Interviewer: The target is an HTH hxlR-type domain-containing protein, with this sequence: MSSEIKIGSSNMDNLQVLAEACDVNAVLGTIGLRWKMQILYCISKDVYQFSKLKKVFPTISDQILGKRISELQQERLITKIQIPETVPQQIKYEVTAKGKELLSIVLDLHFWSQKWTREE

The starting nanobody, numbered sequentially along its chain, is: EVQLVESGGGVVQPGGSLRLSCAASGYNPVVLGEYWYRQAAGIERELIASIRNSFFKKYADSVKGRFTISRDNSENTMYLQMNSLRAEDTGLYYCVKEVLGPSIDIFEDIEYHWGQGTLVTVSS

Backbone model:
Amino acid sequence: MSSEIKIGSSNMDNLQVLAEACDVNAVLGTIGLRWKMQILYCISKDVYQFSKLKKVFPTISDQILGKRISELQQERLITKIQIPETVPQQIKYEVTAKGKELLSIVLDLHFWSQKWTREE
Amino acid sequence: EVQLVESGGGVVQPGGSLRLSCAASGYNPVVLGEYWYRQAAGIERELIASIRNSFFKKYADSVKGRFTISRDNSENTMYLQMNSLRAEDTGLYYCVKEVLGPSIDIFEDIEYHWGQGTLVTVSS
């Protein structure tokens, strides 16, 4: 049941405040950065080494690849893990629970896009 | 290999409660959706509850208001809280996980894994 009262006054002001504070645009800006979600996806498939990622994305610069990995860590989408009993000590990246939830949403967005592309 | 184990089934009186668990072993994949199905004797499997993207919950009308699906991300375990149980809730309850598969050669390799089922009997 929708409310039609006050849409032209107080409800309109509330919609403007919500639009200006809307989290969705900030999230889309972050997940839409070039290669960022694709790198997260690769890490979820256990492809995390800098050299291997460069092969998957041959046009990415070292600076940008490093920046994307750093952003994913800072946002707690991936975590660095020391591989036990290795000499010299080796590390890997793993996708966090937060990162896995984000990937599930991104994959559904991808499926939505595929559906409508096929129908157009 | 992902393996699912349901637990928490049993015999309970009408009006009682049970909590089912679905634990996954093996690697911890990206999970797109998790589902509870039930099957009474002579009846097709019925989807009764789902959680997608770890937060979008849906319920069949027959259980809405009585059953609650949830998950514990730290244990990668899904639950079904069943309250106000009725005789018609008797059946074999299956958990299902829809997950991103392990193959790096397939970007959209989606797998469905089923548990073996846990029996719930509601009888006086």

Designer: All structures and outcomes here are computed predictions, not measurements.

Interviewer: What happens with Arg52Ser and Ser54Tyr, in the binder's CDR2?

Designer: The pair is predicted to be severely damaging. In the starting design, Arg52 forms a salt bridge with target Asp108, and Ser54 rests against target Glu101. The candidate cannot be placed on the target with confidence. Losing the charge pair or crowding the site with tyrosine could each be responsible.

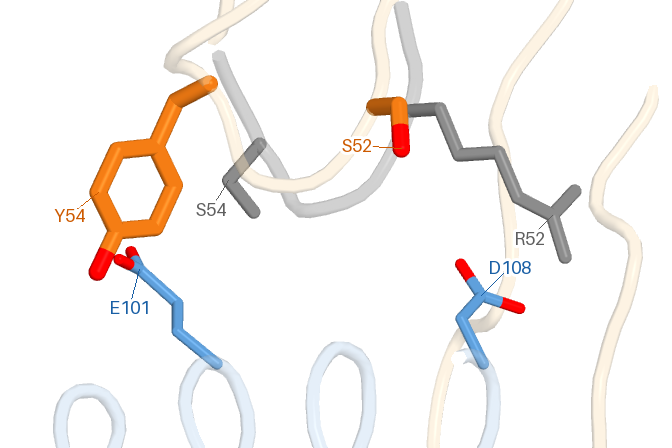
Arg52Ser and Ser54Tyr overlaid on the earlier pose near target Glu101 and Asp108, with old side chains gray, new ones orange and target residues blue. Throughout, dashed lines are the polar contacts of just the one model drawn; the text counts only contacts that most of the models share.

Interviewer: What about Asn53Gly, in the same loop?

Designer: It is expected to reduce affinity sharply. Asn53 hydrogen-bonds to target Ser104, including its backbone, and to target Asp108, while lying against target Ile105. With glycine, no reliable binding pose emerges. Removing the side chain probably dismantles that polar network, and may also loosen the loop.

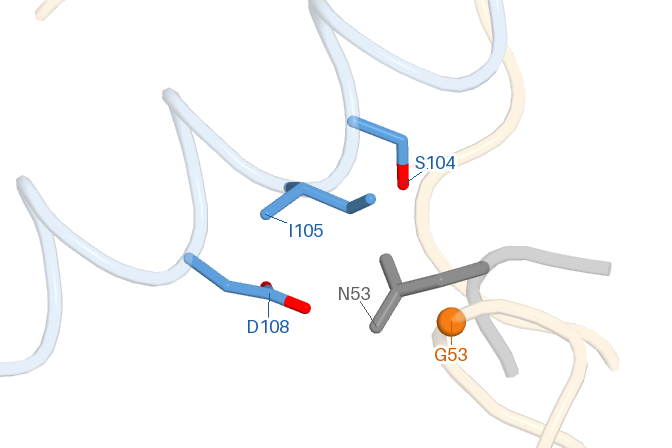
Asn53Gly with target Ser104, Ile105 and Asp108.

Interviewer: And Asn28Trp in CDR1 with Phe107Tyr in CDR3?

Designer: Together they are predicted to be highly damaging. The backbone of Asn28 hydrogen-bonds to target Lys100, while Phe107 meets target Tyr41 through both packing and a backbone hydrogen bond. The new complex is too uncertain to read. Both mutations add bulk, but neither can be blamed individually.

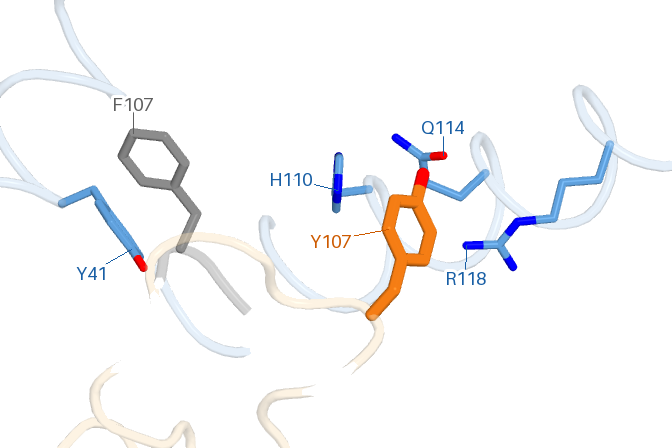
Phe107Tyr overlaid on the earlier pose, with target Tyr41, His110, Gln114 and Arg118.

Interviewer: How does Val31Ser in CDR1 fare?

Designer: It is expected to reduce affinity. Valine and serine both only graze target Ser104, and binder Ile106 even gains a backbone hydrogen bond to target Tyr41. The contacts don't explain the decline.

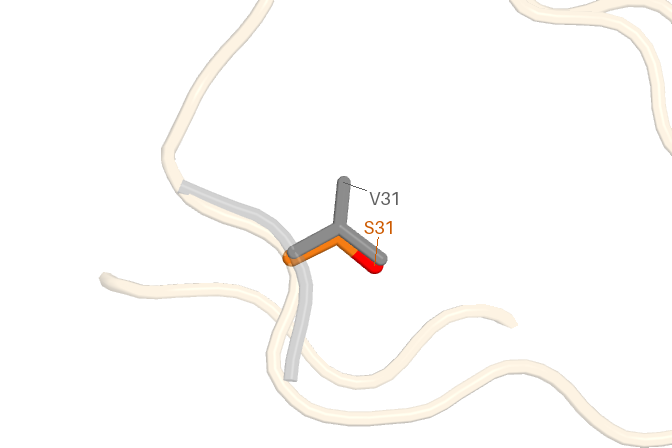
Val31Ser, with no target residue near enough to draw.

Interviewer: What do Ile106Thr and Phe107Ile do in CDR3?

Designer: They are predicted to be tolerated, with little change, so the starting design remains the running best. Ile106 only brushed target Tyr41, whereas Phe107 packed and hydrogen-bonded there. Neither replacement holds a steady contact, which suggests that this aromatic ring is dispensable.

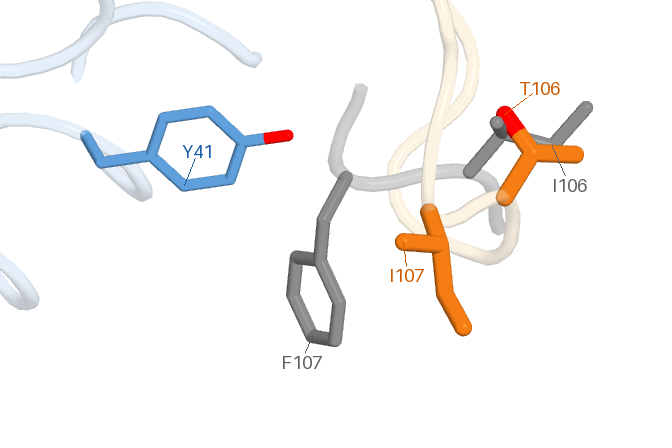
Ile106Thr and Phe107Ile beside target Tyr41.

Interviewer: What about Leu32Met in CDR1 with Glu108Phe in CDR3?

Designer: This candidate is expected to enhance affinity, and it becomes the running best. Leu32 lay against target Leu107 and Phe111, while methionine lies against target Ser104 and Leu107. Binder Glu108 had no stable partner, but phenylalanine nestles against target Tyr41, Leu107, His110 and Phe111, with a backbone hydrogen bond to that tyrosine. A ring plausibly suits this largely aromatic patch better than a carboxylate, which is costly to bury. Still, the gain belongs to the pair.

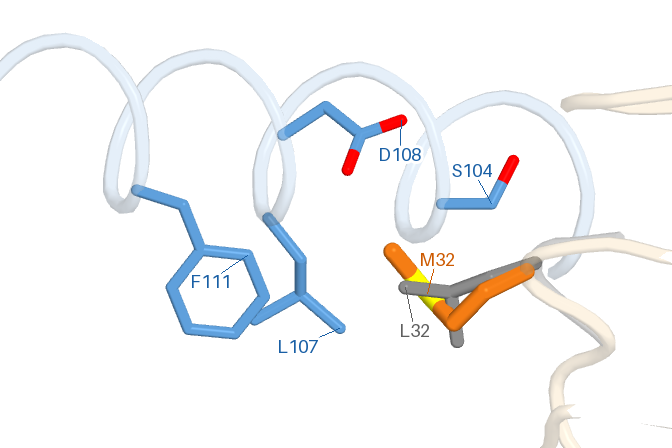
Leu32Met with target Ser104, Leu107, Asp108 and Phe111.

Interviewer: On that background, what comes of Asn28Thr and Pro29Gly in CDR1?

Designer: They are predicted to be tolerated, but bring no gain and aren't kept. Binder position 28 goes from a backbone hydrogen bond with target Lys100 to a glancing touch, and position 29 skims that lysine before and after. Neither the bond nor proline's rigidity seems essential.

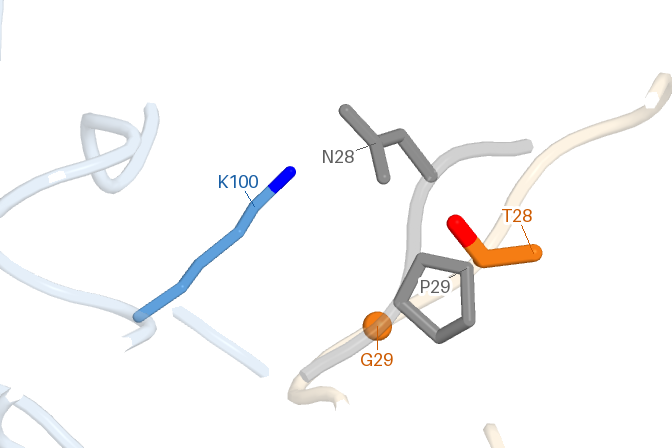
Asn28Thr and Pro29Gly near target Lys100.

Interviewer: And Met32Leu with Phe108Lys?

Designer: That combination is expected to reduce affinity greatly. Leucine touches target Ser104 and Leu107 just as methionine did, but lysine keeps none of the phenylalanine's contacts. Elsewhere, binder Ile106 settles against target Tyr41, and binder Ile104 loses its packing with target Lys45. Vacating the aromatic patch looks the likelier cause, although the mutations aren't separated.

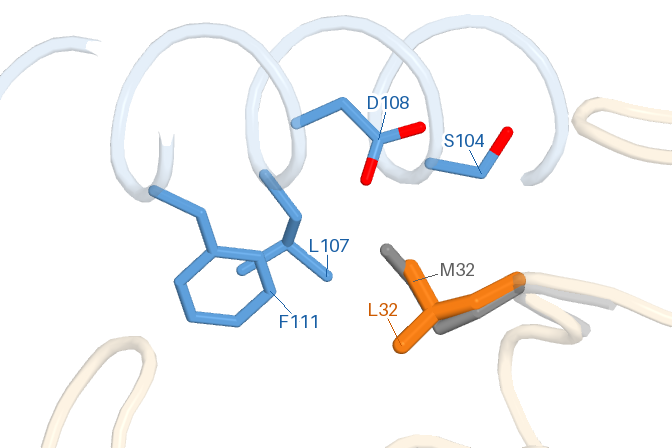
Met32Leu with target Ser104, Leu107, Asp108 and Phe111.

Interviewer: How about Asn28Thr with Met32Ile?

Designer: This pair is predicted to be very damaging. Thr28 retains the backbone hydrogen bond to target Lys100. Ile32 still meets target Leu107 but loses target Ser104, and binder Phe108 no longer packs with target Phe111. Since Thr28 was tolerated in another pairing, I suspect isoleucine, whose branch near the backbone may fit poorly where flexible methionine can adapt.

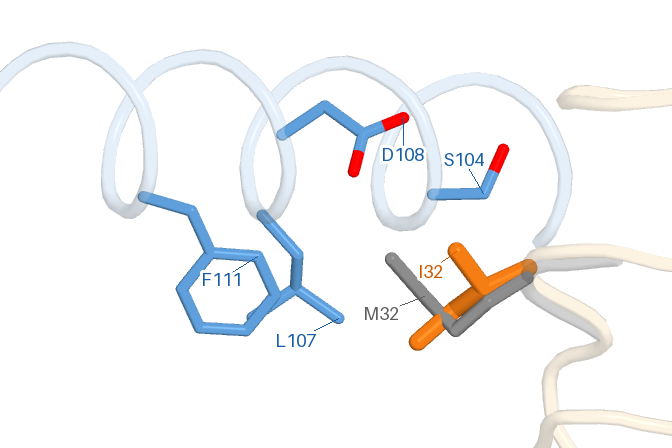
Met32Ile with target Ser104, Leu107, Asp108 and Phe111.

Interviewer: What does Phe107Leu do by itself in CDR3?

Designer: It is predicted to be advantageous, and joins Met32 and Phe108 in the running best. The phenylalanine leaned on target Tyr41, which leucine hardly reaches, and binder Ile104 stops packing against target Lys45. These losses don't account for a gain. Perhaps a smaller neighbour lets binder Phe108 sit more comfortably, but that is conjecture.

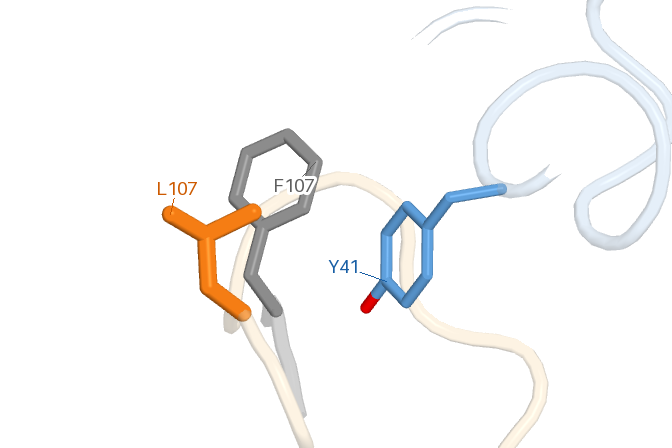
Phe107Leu beside target Tyr41.

Interviewer: What is the effect of Val30Glu in CDR1?

Designer: It is expected to reduce affinity drastically. Val30 fits against target Lys100, Leu103 and Ser104, and the glutamate candidate has no trustworthy pose. A nearby lysine doesn't guarantee a salt bridge, because its long hydrocarbon stem can also serve as a packing surface. This spot probably prefers a compact nonpolar group.

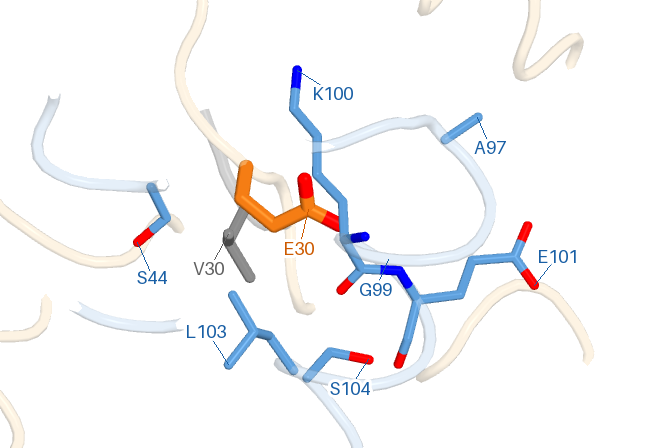
Val30Glu overlaid on the earlier pose, with target residues including Lys100, Glu101, Leu103 and Ser104.

Interviewer: And Ser103Arg in CDR3?

Designer: The mutation is predicted to be tolerated, leaving the running best unchanged. Both residues hydrogen-bond to target Lys45 through the binder's backbone, which may be why such different side chains perform about equally.

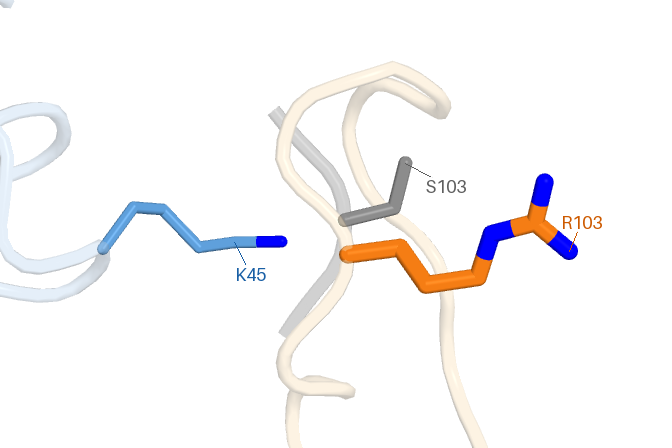
Ser103Arg beside target Lys45.

Interviewer: What happens with Ile104Phe and Phe108Glu, also in CDR3?

Designer: They are predicted to be strongly damaging. Ile104 made only faint contact with target Lys45 and Val47, whereas phenylalanine packs against both and target Cys42. Binder Ile106 also picks up target Tyr41. However, Glu108 has no lasting hold on the aromatic patch. The added packing apparently cannot make up for that, echoing the candidate with lysine there.

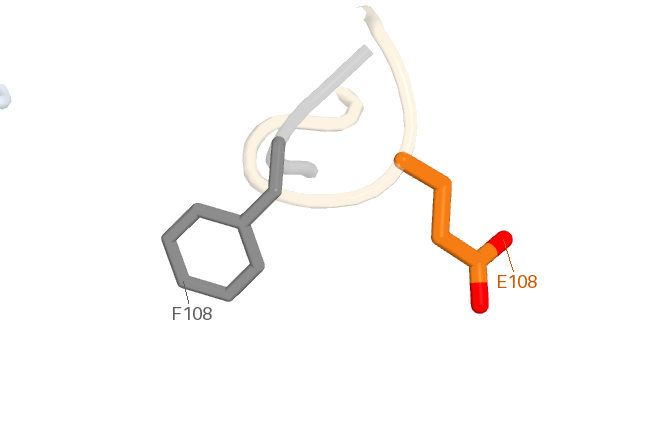
Phe108Glu with the old binder overlaid on the new pose and no target residue near enough to draw.

Interviewer: How does Asp109Ile fare in that loop?

Designer: It is expected to reduce affinity. In the running best, Asp109 forms a salt bridge with target Lys45. Isoleucine finds no steady partner, although binder Ile104 regains its packing against that lysine. The charge pair seems worth more than the recovered contact.

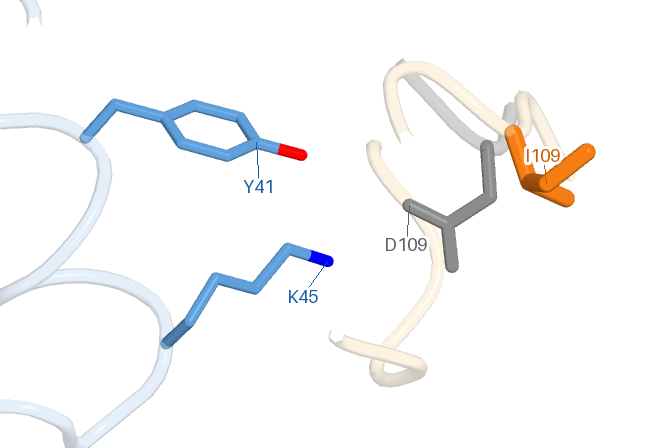
Asp109Ile with target Tyr41 and Lys45.

Interviewer: And Gly101Leu together with Asp109Ile?

Designer: This CDR3 pair is predicted to be severely damaging. Both original residues engaged target Lys45, Gly101 by a backbone hydrogen bond and Asp109 by its salt bridge, and the candidate has no dependable pose. The drop exceeds that of Asp109Ile alone, so leucine appears to add harm, perhaps by crowding the loop or disfavoring a backbone shape that glycine allows.

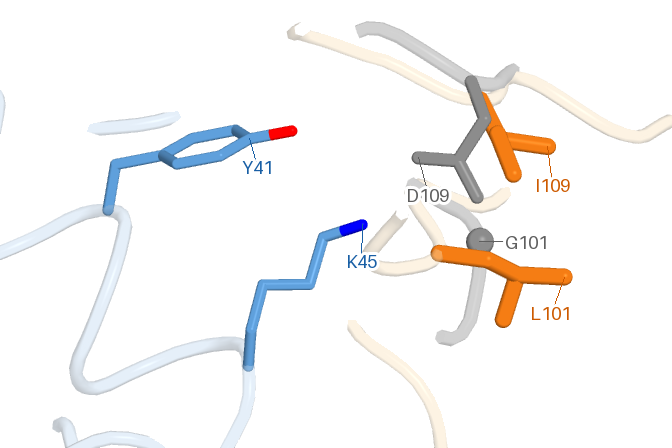
Gly101Leu and Asp109Ile overlaid on the earlier pose, with target Tyr41 and Lys45.

Interviewer: Which design comes out best overall?

Designer: The one carrying Leu32Met, Phe107Leu and Glu108Phe. It is predicted to bind better than the start, with moderate confidence in the modelled interface. Its sequence is: EVQLVESGGGVVQPGGSLRLSCAASGYNPVVMGEYWYRQAAGIERELIASIRNSFFKKYADSVKGRFTISRDNSENTMYLQMNSLRAEDTGLYYCVKEVLGPSIDILFDIEYHWGQGTLVTVSS

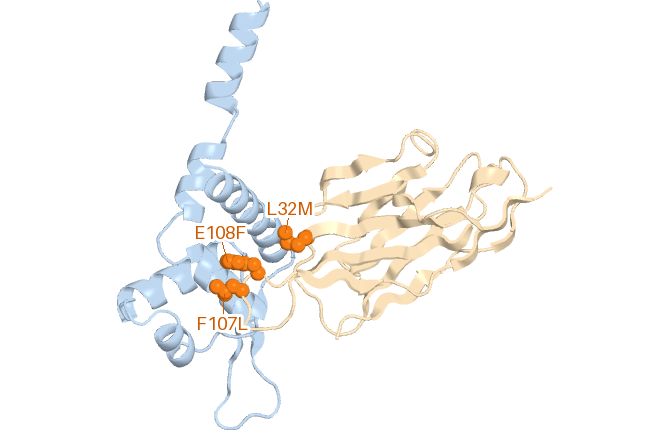
The final complex, with the target pale blue, the binder pale orange and side chains that differ from the start as orange spheres.

Interviewer: So what does this target want from a binder?

Designer: The predictions favor nonpolar coverage of its helical surface. That means an aromatic ring at binder position 108 against target Tyr41, Leu107, His110 and Phe111, together with flexible Met32 and compact Val30 in CDR1. Binder Phe55, Leu100 and Ile110 add packing, though no mutation probes them.

They also favor specific polar partners. Binder Asn53 bonds to target Ser104 and Asp108, and binder Arg52 pairs with that aspartate. Target Lys45 takes a salt bridge from binder Asp109 and a backbone hydrogen bond from binder Gly101.

Within the binder, leucine is favored over phenylalanine at 107, at least beside Phe108, and there is some latitude at 28, 29, 103 and 106. The predictions argue against glutamate at 30, serine at 31, glycine at 53 and isoleucine at 109. On the less direct evidence of paired mutations, they also disfavor a charge at 108, isoleucine at 32, leucine at 101, and the combinations Arg52Ser with Ser54Tyr and Asn28Trp with Phe107Tyr.